# Antibody Fv variants against a Bifidobacterium single-stranded DNA-binding protein

Target, a single-stranded DNA-binding protein from Bifidobacterium (possibly one domain of it): MKNTVWLHGTLAQDPRYAGAGAMRVATLSVSVPYPDGQEREPVPVQARARHCDYLQREQPLKGDEIMLRGRVGRSQNGESVVIASAIALHPSTEQRRES

Starting antibody Fv: VH: DVQLQESGPSLVKPSQTLSLTCSVTGDSGVYTFWSWIRKFPGNRLEYMGYVQQNGKTYYNPSLKSRISITRDTSKNQYYLDLNSVTTEDTATYYCANLSDFYWGQGTLVTVSA VL: DIVLTQSPATLSVTPGNSVSLSCRASQSIGRYLHWYQQKSHESPRLLIKYANQRQSGIPSRFSGSGSGTDFTLSINSVETEDFGMYFCQQSYSLPVTFGGGTKLEIK

In silico complex, binder last:
């Protein structure tokens, strides 16, 4: 049985950070474009521990491109979420720093 | 908004168990770690441990054999028990959510014969 | 445990002048460093989270910088309401630890 998800999209909002120690986590909302034009809810994603550290160091913002591999799991409150196992940020073509 | 309020005795005798309650009102969010922290005379802060909404706990190794943190999710209350106290446990005790940075007002507990 | 060393222990300043408070970690903690103000008989008030993110409602004269082991809280043009204790706190490793504090007092 395989539980592997690959996502390539953009952050629908700024990441939210929480927790401490082994429980440190970044919560992401990832918009994935669909060719059929149907609106879809952004995919909820958690980046835990060292993946949270990567995001906290790079500090991506809403609109930034993100690629990730993960698995379907459950959040603290029991909701379905993708738990990231690899993350890559691509610099947005839009400068997110204020100009 | 979220409010935290500590309650319990202000005076405990040595060798007894210190028991405190944290009452939480308001929307607490998704990732909640309900922590206990104490501030000793002289302004030193010590992290004691946490309980999550699902009952998972962490205890500071310095207190591991003496500390218990539990919860009653139906009452939105979180409890600290510290066994076998001594005068060194005299401190102001806070409950807190250190993910969203909410702190209670604190309650002074004096351990004295 | 990760030790946070704050310096100076006491900082005397004339209102209107600017100050910097130091917090140094015994190992790298990334940006998992938070700054609080605590006045007598009050609970800690969050000023800066994750090294450089000012909390909502905190005046812009407060700013934070640093990453890894060395962190600074800066207060531009200190006001009389700024006097009190300042603590740093790390959330990178359990147990959570706090610095010993810096007392900011009027000169």
């Amino acid at each position: 049985m395989k539980n592997t998800v690959w996502l390539h999209g953009t952050l629908a909002q700024d990441p939210r950070y929480a927790g401490a120690g082994a429980m440190r986590v970044a919560t992401l909302s990832v918009s994935v474009p669909y060719p059929d034009g149907q609106e879809r809810e952004p995919v909820p994603v958690q980046a835990r521990a060292r993946h949270c550290d990567y995001l906290q160091r790079e500090q991506p913002l809403k609109g930034d491109e993100i690629m990730l591999r993960g698995r379907v799991g459950r959040s603290q409150n029991g909701e379905s979420v993708v738990i990231a196992s690899a993350i890559a940020l691509h610099p947005s073509t839009e400068q997110r720093r204020e100009s | 908004d979220v409010q935290l309020q500590e309650s319990g005795p202000s005076l405990v005798k040595p060798s007894q168990t210190l028991s405190l309650t944290c009452s939480v009102t308001g929307d607490s969010g998704v990732y909640t770690f309900w922590s206990w922290i104490r501030k000793f005379p002289g302004n030193r802060l010590e992290y004691m441990g946490y309980v999550q909404q699902n009952g998972k706990t962490y205890y500071n190794p310095s207190l591991k054999s003496r500390i218990s943190i539990t919860r009653d999710t139906s009452k939105n209350q979180y409890y600290l028990d510290l066994n076998s106290v001594t005068t060194e446990d005299t401190a102001t005790y806070y409950c807190a959510n250190l993910s969203d940075f909410y702190w209670g007002q604190g309650t002074l507990v004096t351990v004295s014969a | 445990d990760i030790v946070l060393t704050q310096s100076p222990a006491t900082l005397s300043v004339t209102p209107g002048n600017s100050v910097s408070l130091s917090c140094r970690a015994s190992q790298s903690i990334g940006r998992y460093l938070h700054w609080y103000q605590q006045k007598s008989h009050e609970s800690p008030r969050l000023l800066i989270k994750y090294a450089n993110q000012r909390q909502s409602g905190i005046p812009s004269r407060f700013s934070g910088s640093g990453s890894g082991t060395d962190f600074t809280l800066s207060i531009n043009s200190v006001e009389t309401e700024d006097f009190g204790m300042y603590f740093c706190q790390q959330s990178y490793s359990l147990p959570v630890t706090f610095g010993g504090g810096t007392k900011l007092e009027i000169k």

The target site includes a strand (R16 to A18) and the following loop (G19 to R24), a helix bearing C52, D53, Q56 and R57, and a patch formed by V25, Q46 and the loop residues Q76 and N77. Numbering runs sequentially along each chain rather than following an antibody scheme.

All structures and binding outcomes described here are computed, and none comes from an experiment. Each variant adds one mutation to the best design so far and is compared with it.

## CDR-H3 and CDR-L2

The first variant changes D to N at heavy-chain position 100. The starting design has no reliable placement on the target, so the original contacts are unknown. The mutation is predicted to be damaging. The placement stays uncertain, leaving no contacts to explain the cost of removing this charge.

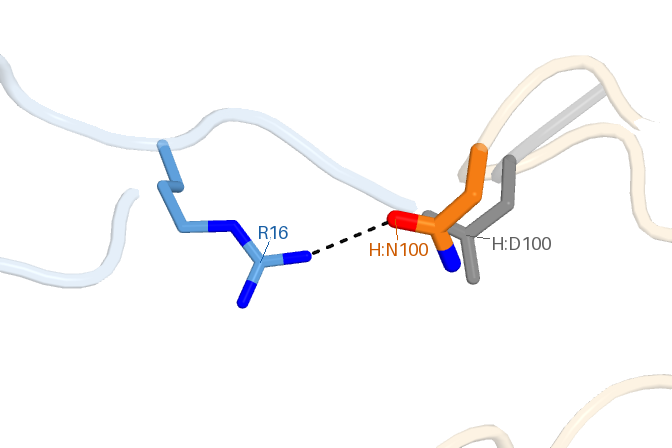
Heavy-chain D to N at position 100 with target R16, showing the old side chain in gray, the new one in orange and the target in blue. Here and below, any dashes link polar atoms that lie close in one sampled model; the description keeps to bonds found in a majority of the models.

Light-chain Y50, likewise without defined contacts, is next changed to R. Predicted affinity decreases. This variant also lacks a dependable pose, so the effect of replacing a ring with a flexible cation cannot be traced.

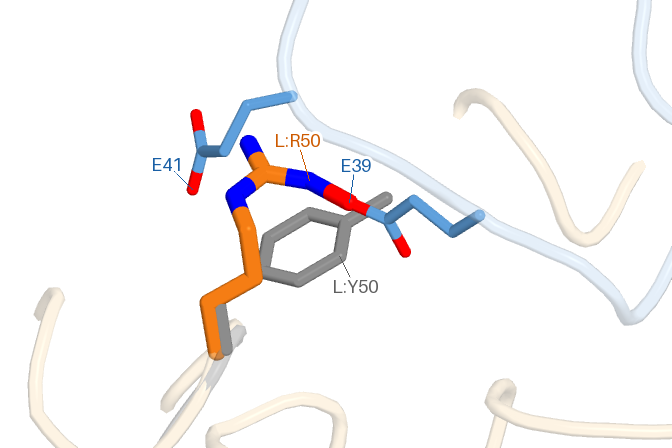
Light-chain Y to R at position 50 with target E39 and E41, the old binder superposed on the new pose.

Changing Y to F at light-chain position 50, again in the unplaced starting design, is predicted to be tolerated. The pose remains unresolved, although the two results suggest that the ring matters more than its hydroxyl. The starting design is retained.

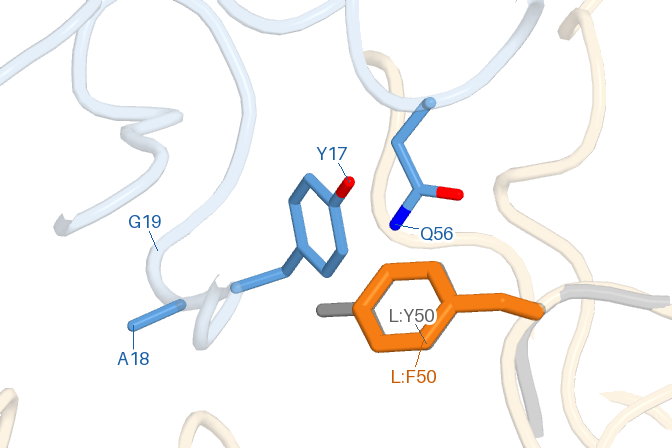
Light-chain Y to F at position 50 with target Y17, A18, G19 and Q56.

## The heavy-chain side of the interface

In CDR-H1, the mutation Y to E at heavy-chain position 31 replaces another residue with no assignable partners. The modelled interaction gets stronger, and this variant becomes the best design so far. A defined pose now appears, with E31 lying against target V25, Q46 and Q76 and hydrogen bonding to Q46 and the backbone of Q76. A slender, flexible acid probably suits this glutamine-lined patch better than a bulky ring.

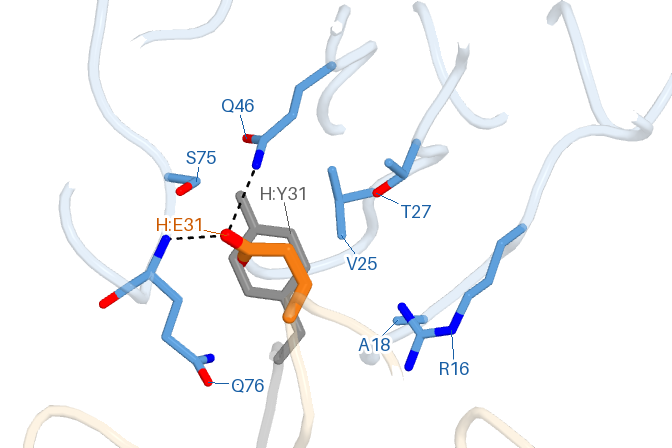
Heavy-chain Y to E at position 31 with target R16, A18, V25, T27, Q46, S75 and Q76.

In this pose, heavy-chain D100 forms a salt bridge with target R16. When D at position 100 is changed to G, predicted affinity decreases. The pose becomes uncertain again. Both N and G remove the negative charge, which suggests that the carboxylate helps position the antibody.

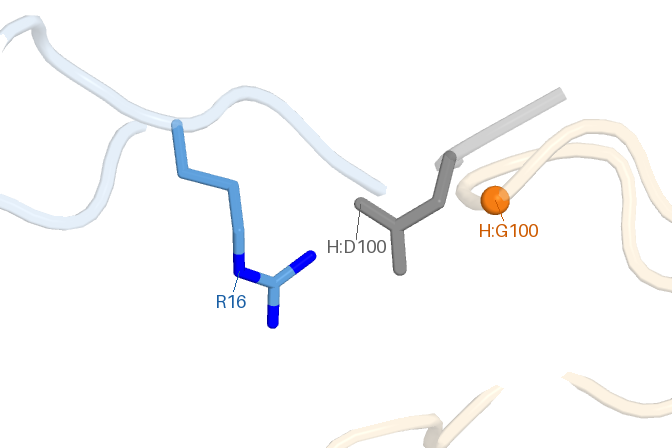
Heavy-chain D to G at position 100 with target R16.

The next mutation, F to Q at heavy-chain position 33, replaces a ring that rests on target A18, G19 and M23. It is predicted to be severely damaging, and no reliable pose survives. These target residues offer a largely nonpolar surface, which a polar amide probably covers poorly.

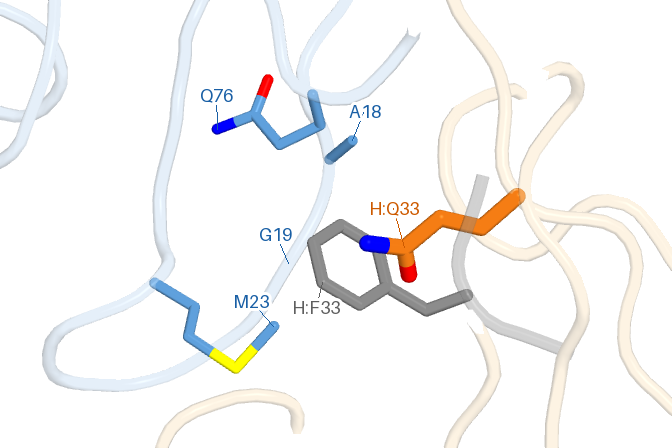
Heavy-chain F to Q at position 33 with target A18, G19, M23 and Q76.

## The light chain at the target helix and loop

Light-chain G30, in CDR-L1, has no persistent contact with the target. Changing G to I at this position is predicted to be advantageous, and the mutation is carried forward. I30 sits against D53 and R57 of the target helix, and light-chain S91 gains a backbone-to-backbone hydrogen bond with target G21. On the heavy chain, F33 loses its packing with target A18, while Q52 loses packing and Q53 a backbone hydrogen bond with target Q76. New surface buried against the aliphatic parts of the helix side chains may outweigh these losses.

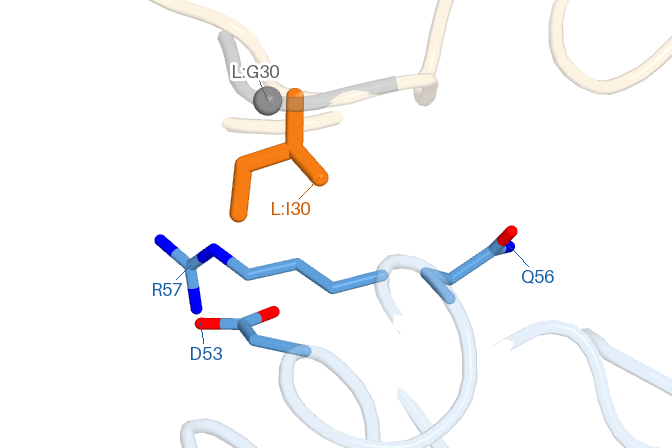
Light-chain G to I at position 30 with target D53, Q56 and R57.

In CDR-L3, S to D at light-chain position 93 alters a residue that only grazes target G21. Predicted affinity increases, making this the best design so far. D93 has the same marginal contact, so the contacts do not account for the gain.

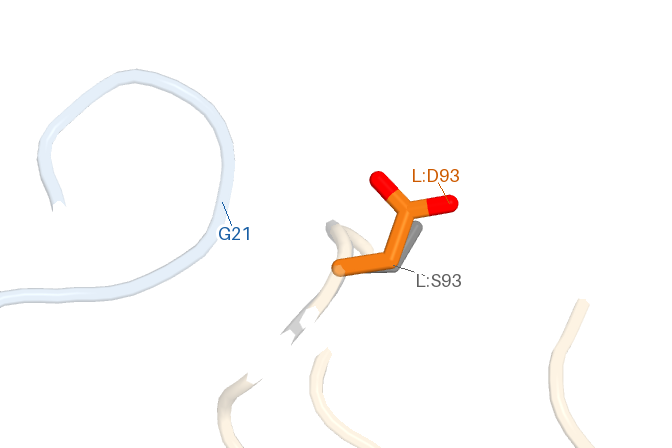
Light-chain S to D at position 93 with target G21.

Light-chain Y32 packs against target R24, C52, D53 and Q56 and hydrogen bonds to D53. With Y changed to H at position 32, the modelled interaction gets much weaker. H32 keeps the R24 contact and a hydrogen bond to D53 but no longer packs against the helix, although heavy-chain T32 gains a hydrogen bond to target Q76. The bond to D53 appears insufficient without the coverage of the larger ring.

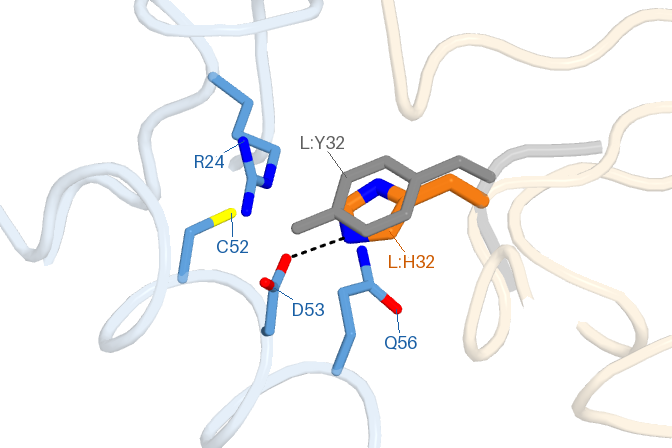
Light-chain Y to H at position 32 with target R24, C52, D53 and Q56.

The mutation R to L at light-chain position 54 affects a CDR-L2 residue with no lasting target contact. Predicted affinity is essentially unchanged, and R54 stays. L54 also remains clear of the target, which probably explains the indifference to charge.

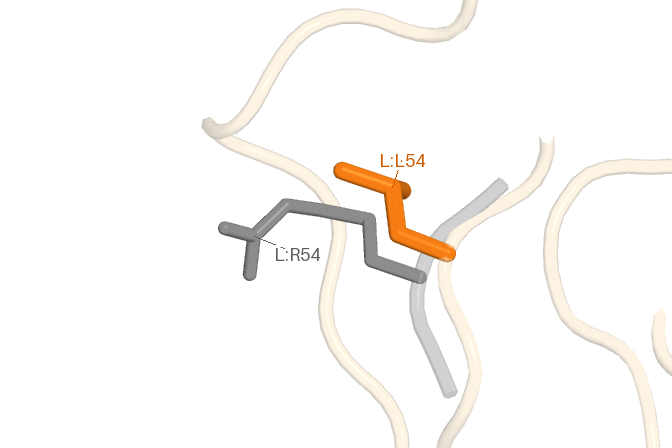
Light-chain R to L at position 54, with no target residue near enough to be drawn.

Light-chain S91 lies against target A20, and its backbone hydrogen bonds to that of G21. Changing S to T at position 91 is predicted to be advantageous, and T91 joins the best design so far. It keeps both contacts. On the heavy chain, T32 gains a hydrogen bond to target Q76, Q53 recovers its backbone bond to Q76, and F33 packs against target A18 again. Light-chain Y50 loses a hydrogen bond to the backbone of target Y17. The added methyl group may adjust how the whole Fv sits on the loop.

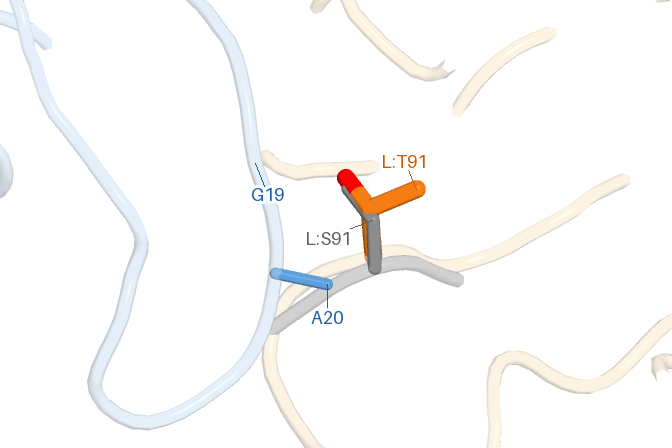
Light-chain S to T at position 91 with target G19 and A20.

## Heavy-chain and light-chain loops across the site

Heavy-chain S99 only brushes target Y17 and A18. The mutation S to R at position 99 is predicted to be tolerated and is not kept. R99 packs against A18 but finds no charged partner, so its extra length seems to add little.

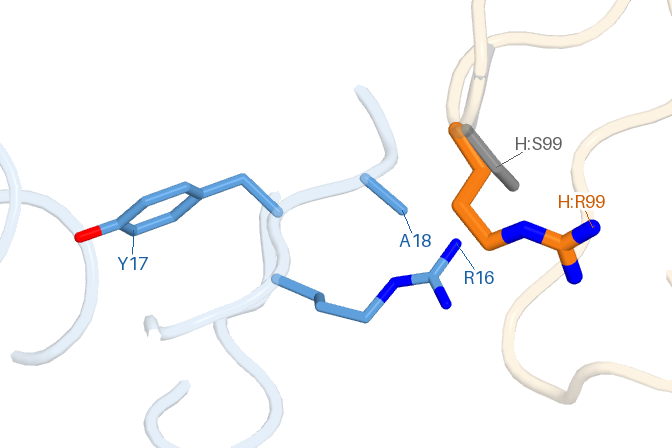
Heavy-chain S to R at position 99 with target R16, Y17 and A18.

The next variant changes V to G at heavy-chain position 30, where V makes no consistent target contact. The modelled interaction is about as strong as before, and V30 stays. G30 makes only glancing contact with target R16, Q76 and N77, consistent with a peripheral position.

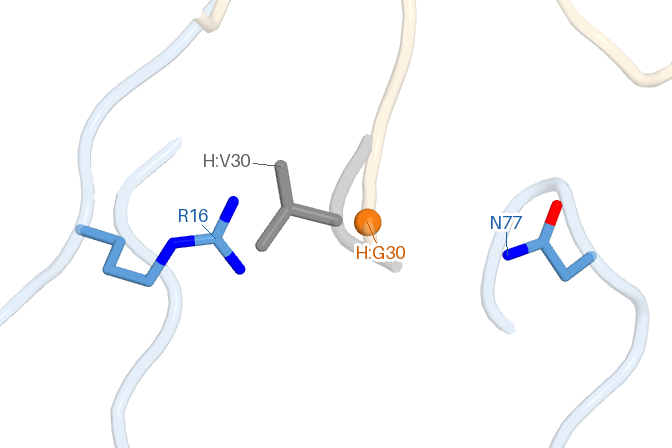
Heavy-chain V to G at position 30 with target R16 and N77.

Changing T to L at light-chain position 91 replaces the residue that packs against target A20 and shares a backbone hydrogen bond with G21. The modelled interaction gets weaker. L91 still touches A20, but the G21 bond is gone. On the heavy chain, E31 and T32 each lose a hydrogen bond to target Q76, and Q53 stops packing against it. New hydrogen bonds, from the heavy-chain V30 backbone to target R16 and from heavy-chain S99 to the target G19 backbone, do not compensate. The position appears to have room for T, whereas the larger L shifts the fit.

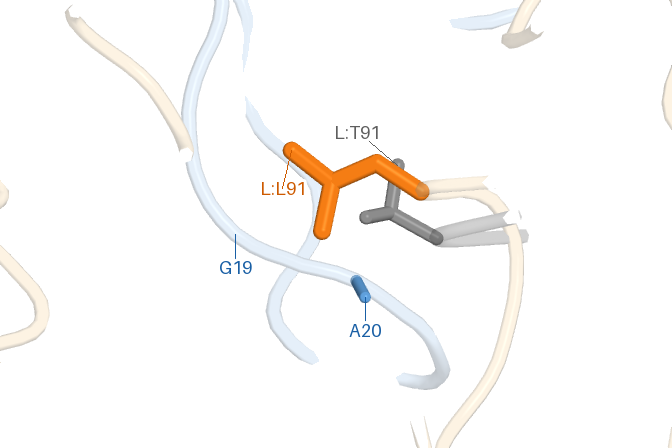
Light-chain T to L at position 91 with target G19 and A20.

Light-chain Y32 at this stage contacts target R24, C52, D53 and Q56, with hydrogen bonds to both the side chain and backbone of D53. On changing Y to V at position 32, predicted affinity decreases sharply. V32 scarcely reaches R24 and Q56. Heavy-chain E31 loses its packing with target Q46, and heavy-chain L98 loses its packing and backbone bond with target G19, while light-chain Y92 gains a backbone hydrogen bond to target R24. Like H, V is probably too small to span the gap between loop and helix.

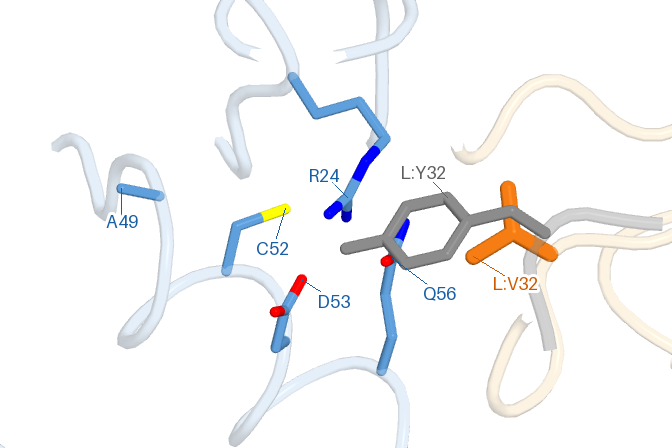
Light-chain Y to V at position 32 with target R24, A49, C52, D53 and Q56.

The mutation V to I at heavy-chain position 30 enlarges a side chain with no regular target partner. It is predicted to be tolerated and is not adopted. I30 reaches target N77, but as with G, side-chain size seems to matter little here.

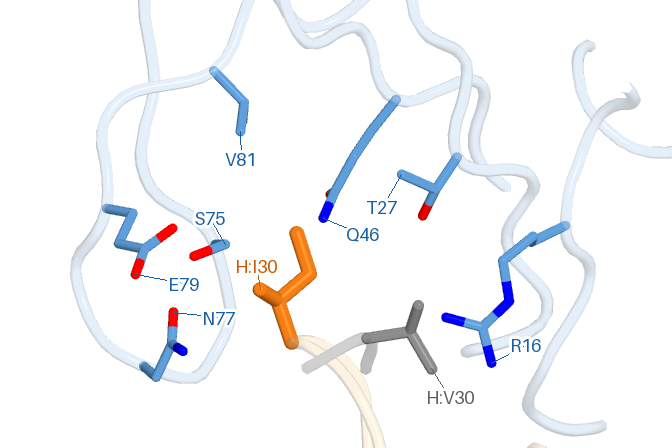
Heavy-chain V to I at position 30 with target R16, T27, Q46, S75, N77, E79 and V81.

## The assembled interface

The best design overall carries Y to E at heavy-chain position 31, together with G to I at position 30, S to T at position 91 and S to D at position 93 of the light chain. Its predicted affinity is far higher than that of the starting design, and its interface is modelled with confidence.

Final sequence: VH: DVQLQESGPSLVKPSQTLSLTCSVTGDSGVETFWSWIRKFPGNRLEYMGYVQQNGKTYYNPSLKSRISITRDTSKNQYYLDLNSVTTEDTATYYCANLSDFYWGQGTLVTVSA VL: DIVLTQSPATLSVTPGNSVSLSCRASQSIIRYLHWYQQKSHESPRLLIKYANQRQSGIPSRFSGSGSGTDFTLSINSVETEDFGMYFCQQTYDLPVTFGGGTKLEIK

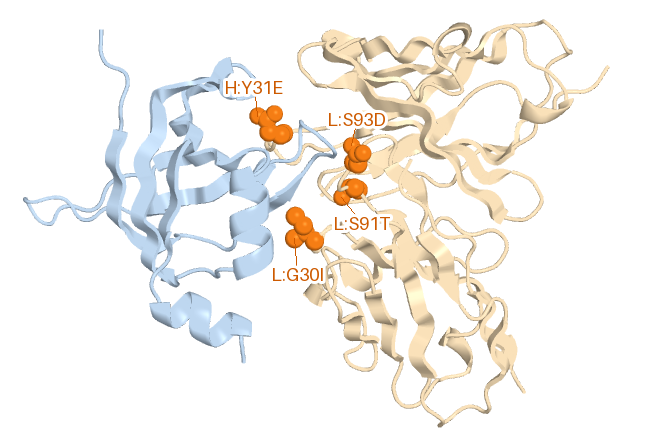
The whole final complex, with the target in pale blue, the binder in pale orange and side chains that differ from the start as orange spheres.

## What the predictions favor at this site

At the target's Q46 and Q76 patch, the predictions favor a flexible hydrogen-bond acceptor, E at heavy-chain position 31, with heavy-chain T32, Q53 and N54 also contacting Q76. The target segment from A18 to M23 calls for nonpolar cover from heavy-chain F33 and backbone hydrogen bonds from heavy-chain L98 and light-chain T91 and Y92. Light-chain position 91 is best filled by the small, branched T.

Along the target helix, the predictions favor the large hydrogen-bonding ring of light-chain Y32, with a nonpolar I at light-chain position 30. They also favor D at light-chain position 93, for unclear reasons, and a ring at light-chain position 50, which ends up against target Y17 and Q56. Heavy-chain D100 is worth keeping, although its salt bridge is not among the final design's contacts.

The changes to avoid are shrinking light-chain Y32, replacing heavy-chain F33 with a polar amide, neutralizing heavy-chain D100, and placing L at light-chain position 91 or R at light-chain position 50. The substitutions tried at heavy-chain positions 30 and 99 and light-chain position 54 make little difference to predicted affinity.